A binder for this site on an acylphosphatase from Alphaproteobacteria faces a mixed chemical problem. The helices and strands here interleave hydrophobic patches with charged and polar groups, which must find new partners when binding strips away their water.

Target: MPHITVEARITGKVQGVAYRAWTQSRARRLALNGYVQNEPFGSVRAVFAGERNAVNQMLDELWEGPGAASVTDVQSAPVEASKTTAEAAPSPAADGFSIRYGAD

Starting antibody Fv: VH: QVQLVQSGAEVKKPGASVKVSCKGSGYTFTSRHMHWVRQAPGQRLEWIGEIHPLLENTRYNQKFKGRVTLTVDISASTAYMELSSLRSEDTAVYYCARPLRGPLAFGIWGQGTLVTVSS VL: DVVMTQSPLSLPVTPGEPASISCRSSQSLNNSDLLSTFNWYLQKPGQSPQLLIYGVSNRASGVPDRFSGSGSGTDFTLKISRVEAEDVGVYYCMQRLNRTYTFGQGTKVEIK

Co-folded model of the target and the binder:
């Protein structure tokens, strides 16, 4: 079974509009592991790990977001295996997809 | 300066296969799906399918499932469409197209590749 | 299987006059598909298609404001407030529903 890990950066009006909660809800329905977090200058960063079709669906849905969001771009890139050790691995949280709060 | 440049016209006999290429430039090739659309002479546009270059997963119009294969070569920033078991009704201009904002609108189109299927 | 039906199929116009193109879908956009949408494309003679309107009513970059789109559910309209000679070509509606894309038959707009 193809299992992939993809990093995404979402830009636009995407903070303060429930984007992270919406993303977590959608990712869980797609059985994806990983996390979503705000970045310091207004973008959102996410990591999605799971079945390839589910990751593709999630990347498409990121363009929509919740009703208050206004997405201008979604950039995606593979997460290399050497970078996907404990940091990229799904959180030990019970549901497998978490919201991370910025680490300043 | 985003461009999609396709391979040249092809003439094929019934039963053969054709492979059309589409080279993307001016953007990160893996950041968007590549779509394929065709137009038979005097007919409407018809969606063939899509591939995500990073994920390599595909979706096909059911009409073509079993005869079409979409692939990519990421190092060459090139997408390919292969159509097998060609028939005369497959004579068409074949386009690659890239979405502008996510999956919702085909904003960038290749120049088209004429494939002629004749005995 | 979505069917898109355009009307009229041929539209001769006089420059400076308005034009209107209708498109009807056999299935509504307002179902449960979060990413469903409706677009208009123009294919000028000898050219590839080009995006005019996306998301029912949003003009693509570089598209003059004489073009406008409207509609909901199954009925959609493209209007050109004052047709110019450069507007000749075939106009296609397109619907995305359930991750598939369906085009209308096309409306050929030509100067009369």
């Amino acid at each position: 079974m193809p299992h992939i890990t993809v990093e995404a950066r979402i830009t636009g009006k995407v903070q303060g509009v429930a984007y992270r909660a919406w993303t977590q809800s959608r990712a869980r329905r797609l059985a994806l592991n990983g996390y979503v977090q705000n970045e310091p200058f207004g973008s959102v960063r996410a990591v999605f790990a799971g079945e390839r079709n589910a990751v593709n669906q999630m990347l498409d849905e990121l363009w929509e977001g919740p009703g208050a969001a206004s997405v201008t771009d979604v950039q995606s890139a593979p997460v290399e295996a050497s970078k996907t050790t404990a940091e990229a691995a799904p959180s030990p949280a019970a549901d497998g997809f978490s919201i991370r709060y910025g680490a300043d | 300066q985003v461009q999609l440049v396709q391979s040249g016209a092809e003439v094929k006999k019934p039963g053969a296969s054709v492979k059309v290429s589409c080279k993307g430039s001016g953007y990160t090739f893996t950041s968007r799906h590549m779509h394929w659309v065709r137009q038979a002479p005097g007919q409407r546009l018809e969606w063939i399918g899509e591939i995500h270059p990073l994920l390599e997963n595909t979706r096909y119009n059911q009409k073509f499932k079993g005869r079409v294969t979409l692939t990519v070569d990421i190092s060459a920033s090139t997408a390919y469409m292969e159509l097998s078991s060609l028939r005369s009704e497959d004579t068409a201009v074949y386009y690659c197209a890239r979405p502008l904002r996510g999956p919702l609108a085909f904003g960038i189109w290749g120049q088209g590749t004429l494939v002629t299927v004749s005995s | 299987d979505v069917v898109m039906t355009q009307s009229p199929l041929s539209l001769p116009v006089t420059p400076g006059e308005p034009a209107s193109i209708s498109c009807r879908s056999s299935q509504s956009l307002n179902n449960s598909d979060l990413l469903s949408t409706f677009n208009w494309y123009l294919q000028k003679p000898g050219q590839s298609p080009q995006l005019l309107i996306y998301g029912v009513s949003n003009r693509a970059s570089g598209v003059p404001d004489r073009f406008s789109g409207s509609g909901s559910g199954t009925d959609f309209t493209l209007k050109i407030s004052r047709v110019e000679a450069e507007d000749v070509g075939v106009y296609y509606c397109m619907q995305r529903l359930n991750r598939t894309y369906t085009f209308g038959q096309g409306t050929k707009v030509e100067i009369k």

All structures and outcomes are computed rather than measured, with each effect reflecting how a structure predictor rates the interface. Heavy and light chain residues carry the prefixes H: and L:, target residues carry none, and numbering is sequential along each chain. Each variant is made from the baseline, the best design so far, and only substitutions that improve on it are carried forward.

## Variant 1

L:R99 in CDR-L3 hydrogen-bonds to Q57. What does L:R99G do?

Result: Predicted affinity decreases sharply, and the complex has no reliable pose. Glycine removes the bonding side chain and may also loosen the loop.

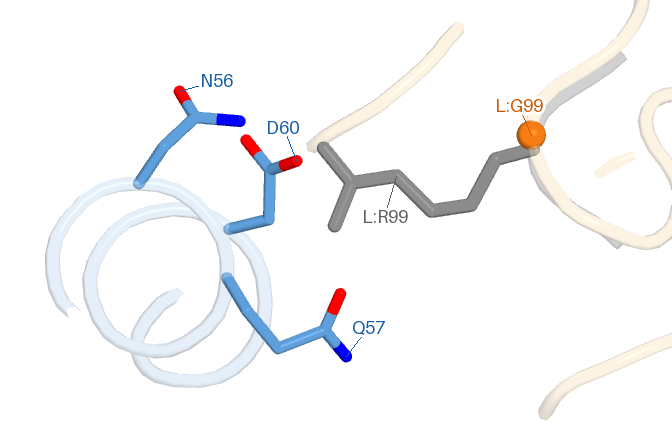
L:R99G laid onto the baseline pose near N56, Q57 and D60, with the old side chain gray, the new residue orange and target residues blue. Each close-up shows one of several predicted models, with close polar atoms joined by dashes; the text counts only contacts that most of the models share.

## Variant 2

H:S31 in CDR-H1 only grazes V74 and Q75. How does H:S31Q fare?

Result: The modelled interface improves, making this the baseline. Glutamine packs against Q75 and hydrogen-bonds to the backbone and side chain of S76, while H:H52 gains contact with N56. The extra length probably brings the strand within reach.

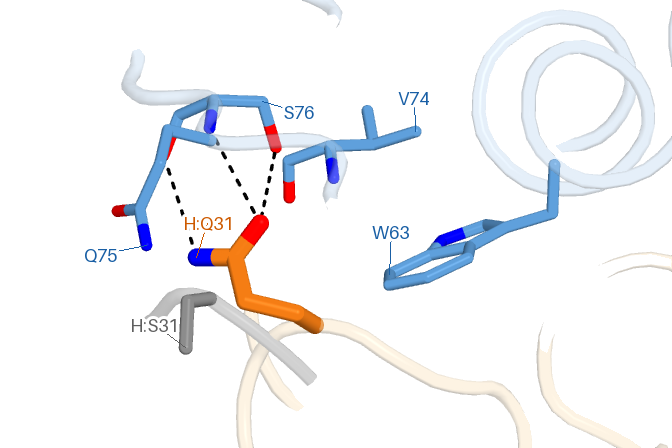
H:S31Q with W63, V74, Q75 and S76.

## Variant 3

H:L54 in CDR-H2 rests on S76, A77 and P78. What follows from the isomeric substitution H:L54I?

Result: The variant is expected to be a much weaker binder and cannot be placed with confidence. Branching next to the backbone may fit poorly against this strand.

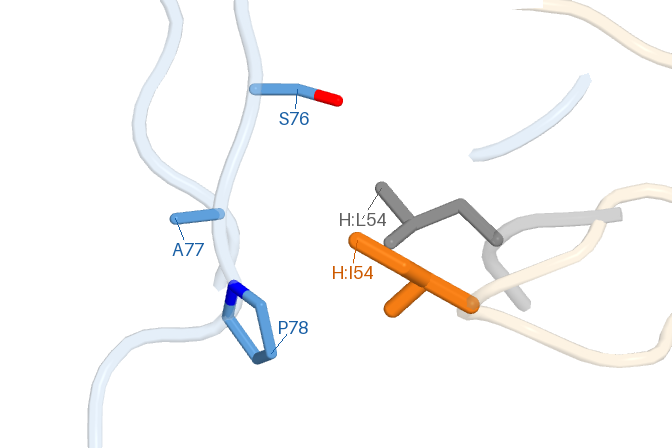
H:L54I with S76, A77 and P78.

## Variant 4

H:P103 in CDR-H3 has no consistent target contact in this baseline. What is the effect of H:P103A?

Result: It scores far below the baseline, with no dependable pose. Contacts do not explain this, though proline may hold the loop in shape.

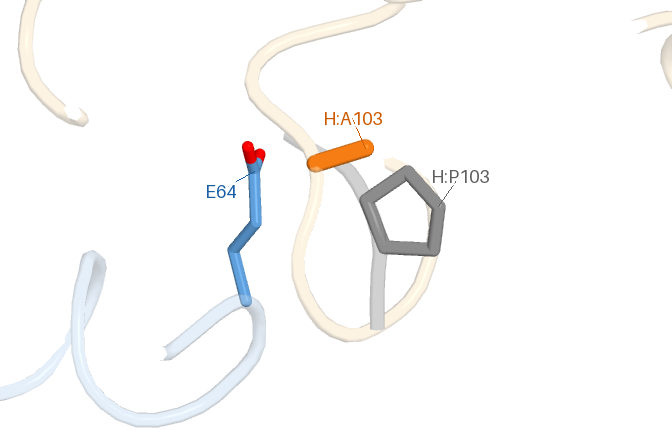
H:P103A laid onto the baseline pose near E64.

## Variant 5

H:H33 in CDR-H1 hydrogen-bonds to N56. How does H:H33F compare?

Result: It is predicted to weaken binding greatly, and the docking becomes uncertain. Phenylalanine cannot make that bond, and its ring probably suits these polar surroundings poorly.

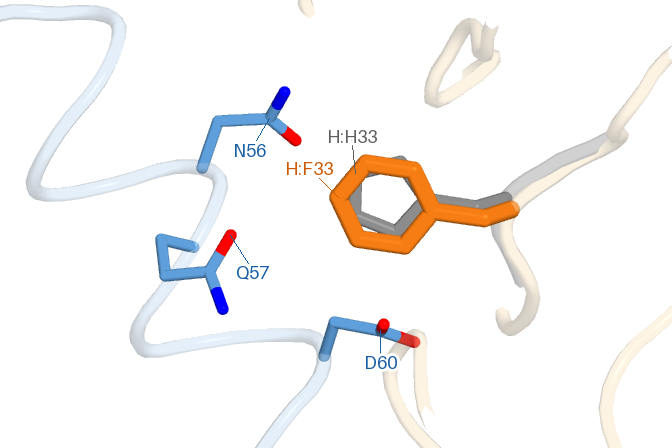
H:H33F laid onto the baseline pose near N56, Q57 and D60.

## Variant 6

H:R32 in CDR-H1 lies against W63. What happens with H:R32K?

Result: The modelled interface deteriorates severely, leaving no trustworthy pose. Keeping the positive charge is not enough here, and the contacts do not account for so large a loss.

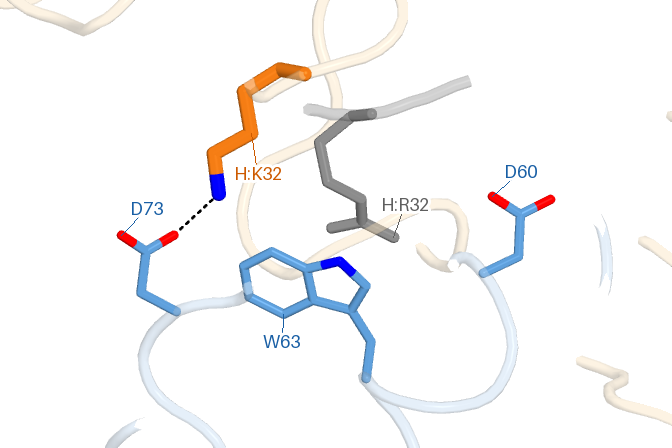
H:R32K with D60, W63 and D73.

## Variant 7

H:L54 covers S76, A77 and P78. What does H:L54T change?

Result: Predicted affinity decreases steeply, and no clear binding mode emerges. Threonine is polar and shares isoleucine's beta branch, which again suggests a shape mismatch.

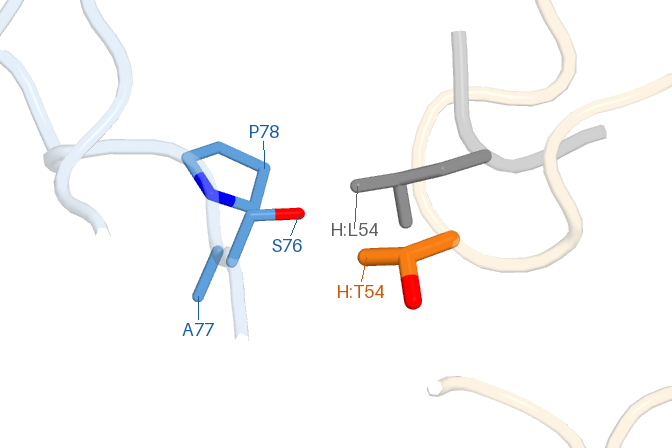
H:L54T with S76, A77 and P78.

## Variant 8

H:H33 bonds to N56 through its ring. How does H:H33Y fare?

Result: The variant scores far below the baseline and has no reliable placement. Despite its hydroxyl, tyrosine behaves like phenylalanine, so a larger rigid ring may not fit.

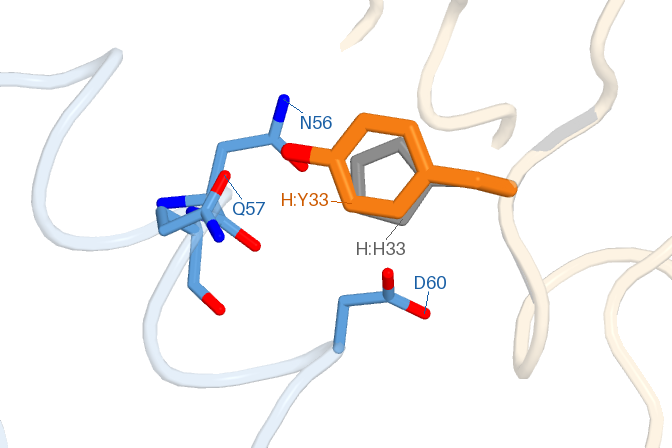
H:H33Y laid onto the baseline pose near N56, Q57 and D60.

## Variant 9

H:H33 still hydrogen-bonds to N56. What does H:H33K do?

Result: It is predicted to strengthen binding greatly and joins the baseline. Lysine keeps the bond to N56 and adds a salt bridge to D60, although H:H52 loses its contact with N56. A slender, flexible cation probably satisfies the acid in a way the rings cannot.

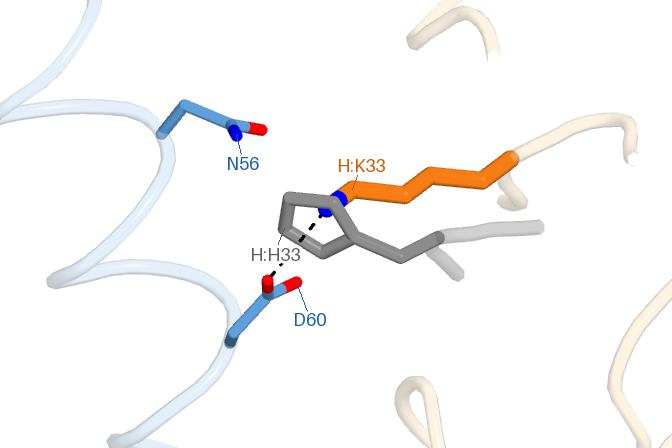
H:H33K with N56 and D60.

## Variant 10

H:L54 continues to sit on S76, A77 and P78. What is the effect of H:L54A?

Result: The variant is expected to be a weaker binder. Alanine merely brushes P78, and the lost packing apparently outweighs new contacts of L:L35 with E64, L:R96 with D60 and L:R99 with Q57. The loss is milder than with isoleucine or threonine, but the baseline also differs.

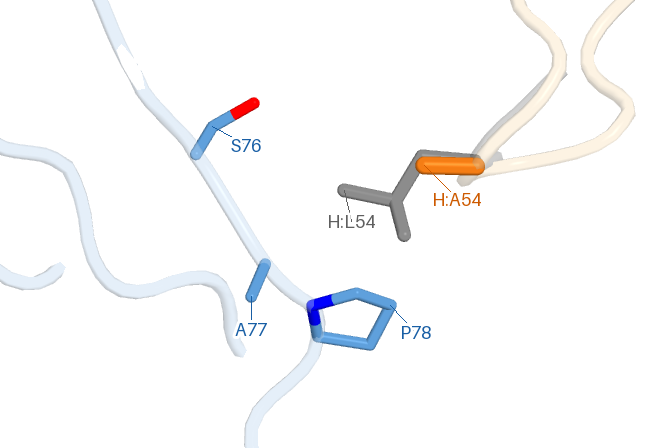
H:L54A with S76, A77 and P78.

## Variant 11

H:R32 now forms a salt bridge with D73 as well as touching W63. How does H:R32G compare?

Result: Predicted affinity decreases. Glycine makes no lasting target contact, which probably costs more than is recovered by a hydrogen bond from L:R99 to Q57. Added loop flexibility may contribute.

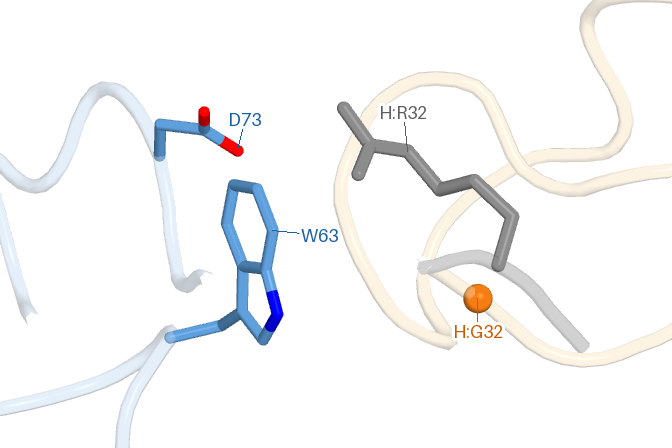
H:R32G with W63 and D73.

## Variant 12

H:R101 in CDR-H3 leans on W63 and hydrogen-bonds to the V71 backbone. What happens with H:R101K?

Result: It scores about level with the baseline, so arginine stays. Lysine retains the W63 contact without the V71 bond, suggesting that this bond adds little.

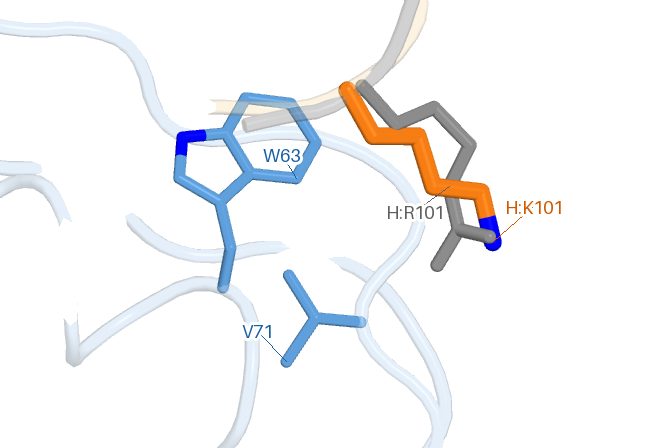
H:R101K with W63 and V71.

## Variant 13

H:L55 in CDR-H2 contacts I4, V55 and N56, and its backbone hydrogen-bonds to R52. What does H:L55I change?

Result: Predicted affinity increases, and the variant becomes the baseline. Isoleucine keeps these contacts except for V55, while L:R99 gains packing and a hydrogen bond with Q57. The local contacts do not explain the gain, though the antibody may seat a little differently.

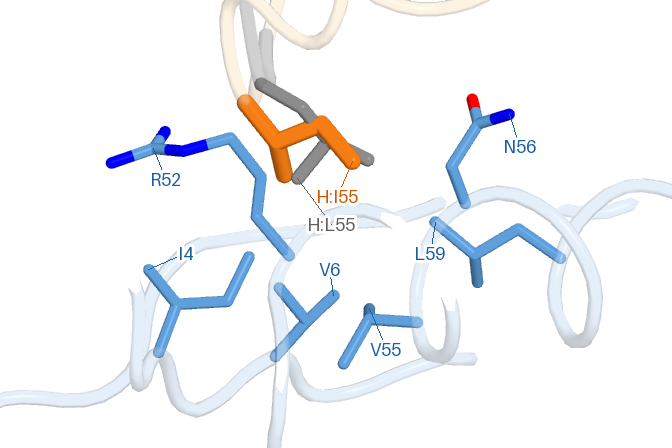
H:L55I with I4, V6, R52, V55, N56 and L59.

## Variant 14

H:Q31 lies along Q75 and hydrogen-bonds to the S76 backbone. How does H:Q31F fare?

Result: Predicted binding is about unchanged, and glutamine remains. Phenylalanine contacts Q75 without bonding to S76, so the advantage over serine may come mainly from packing.

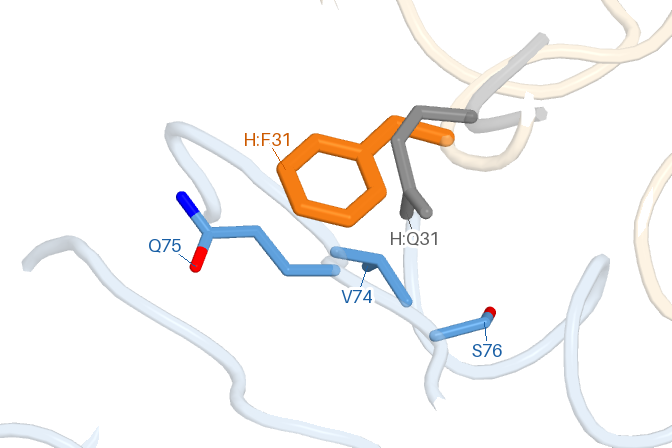
H:Q31F with V74, Q75 and S76.

## Variant 15

H:R32 touches W63 and pairs with D73. What follows from H:R32H?

Result: The variant scores about the same as the baseline and is not adopted. Histidine has no persistent target contact, while L:L35 gains packing against E64. The salt bridge thus seems dispensable in this baseline, and contacts alone do not explain why histidine is tolerated when lysine and glycine are not in earlier ones.

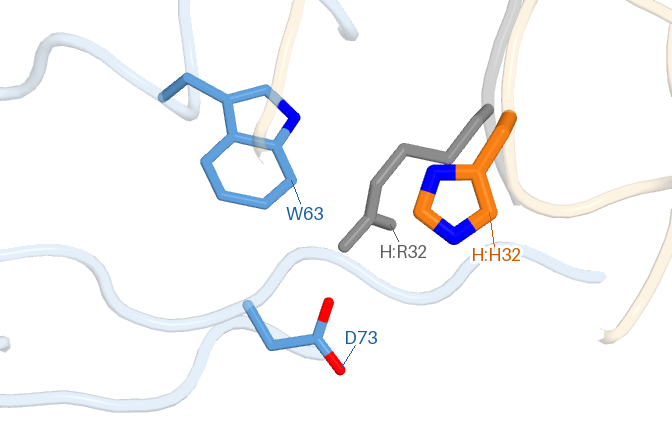
H:R32H with W63 and D73.

## Variant 16

H:N57 in CDR-H2 sits against R52, N53 and N56, hydrogen-bonding to the asparagines. What does H:N57D do?

Result: Predicted affinity holds roughly steady, so asparagine stays. Aspartate loses N53 but keeps the other contacts, while H:I55 gains packing against R52 and L:R96 forms a salt bridge with D60. These changes may offset one another.

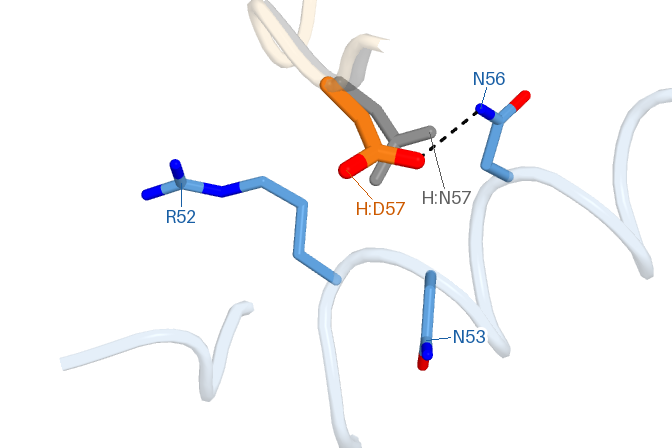
H:N57D with R52, N53 and N56.

## Variant 17

H:G102 in CDR-H3 makes only glancing contact with W63. How does H:G102M compare?

Result: The modelled interface deteriorates drastically, with no credible pose. There may be no room for methionine, or the loop may need a backbone conformation that favors glycine.

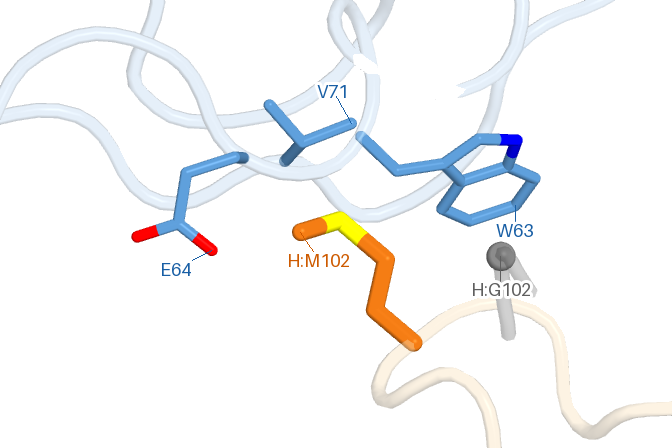
H:G102M laid onto the baseline pose near W63, E64 and V71.

## What the predictions favor

The best design carries H:S31Q/H:H33K/H:L55I. Its interface is modelled with confidence, and it is expected to be a much stronger binder than the starting antibody.

Final sequence: VH: QVQLVQSGAEVKKPGASVKVSCKGSGYTFTQRKMHWVRQAPGQRLEWIGEIHPLIENTRYNQKFKGRVTLTVDISASTAYMELSSLRSEDTAVYYCARPLRGPLAFGIWGQGTLVTVSS VL: DVVMTQSPLSLPVTPGEPASISCRSSQSLNNSDLLSTFNWYLQKPGQSPQLLIYGVSNRASGVPDRFSGSGSGTDFTLKISRVEAEDVGVYYCMQRLNRTYTFGQGTKVEIK

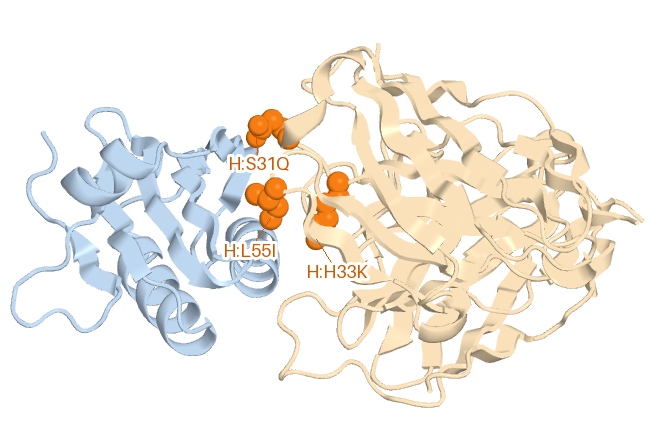
The final complex, with the target pale blue, the binder pale orange and the side chains of H:S31Q/H:H33K/H:L55I as orange spheres.

Against the target's helix, the predictions most favor lysine at H:33, a flexible cation that reaches both N56 and D60. They also favor keeping L:R99 opposite Q57, and isoleucine over leucine at H:55 beside I4 and N56. Along the strand, they favor leucine at H:54 over S76 to P78, and a side chain at H:31 long enough to pack against Q75, whether glutamine or phenylalanine.

There is latitude at H:101, where arginine or lysine covers W63, and at H:57, where asparagine or aspartate bonds to N56. At H:32, arginine is the best-supported choice, with histidine tolerated in the final background.

The predictions argue against large aromatic rings at H:33, beta-branched or very small residues at H:54, lysine or glycine at H:32, and glycine at L:99. They also favor leaving H:G102 and H:P103 alone, since residues with little direct contact may still shape the loop that meets the target.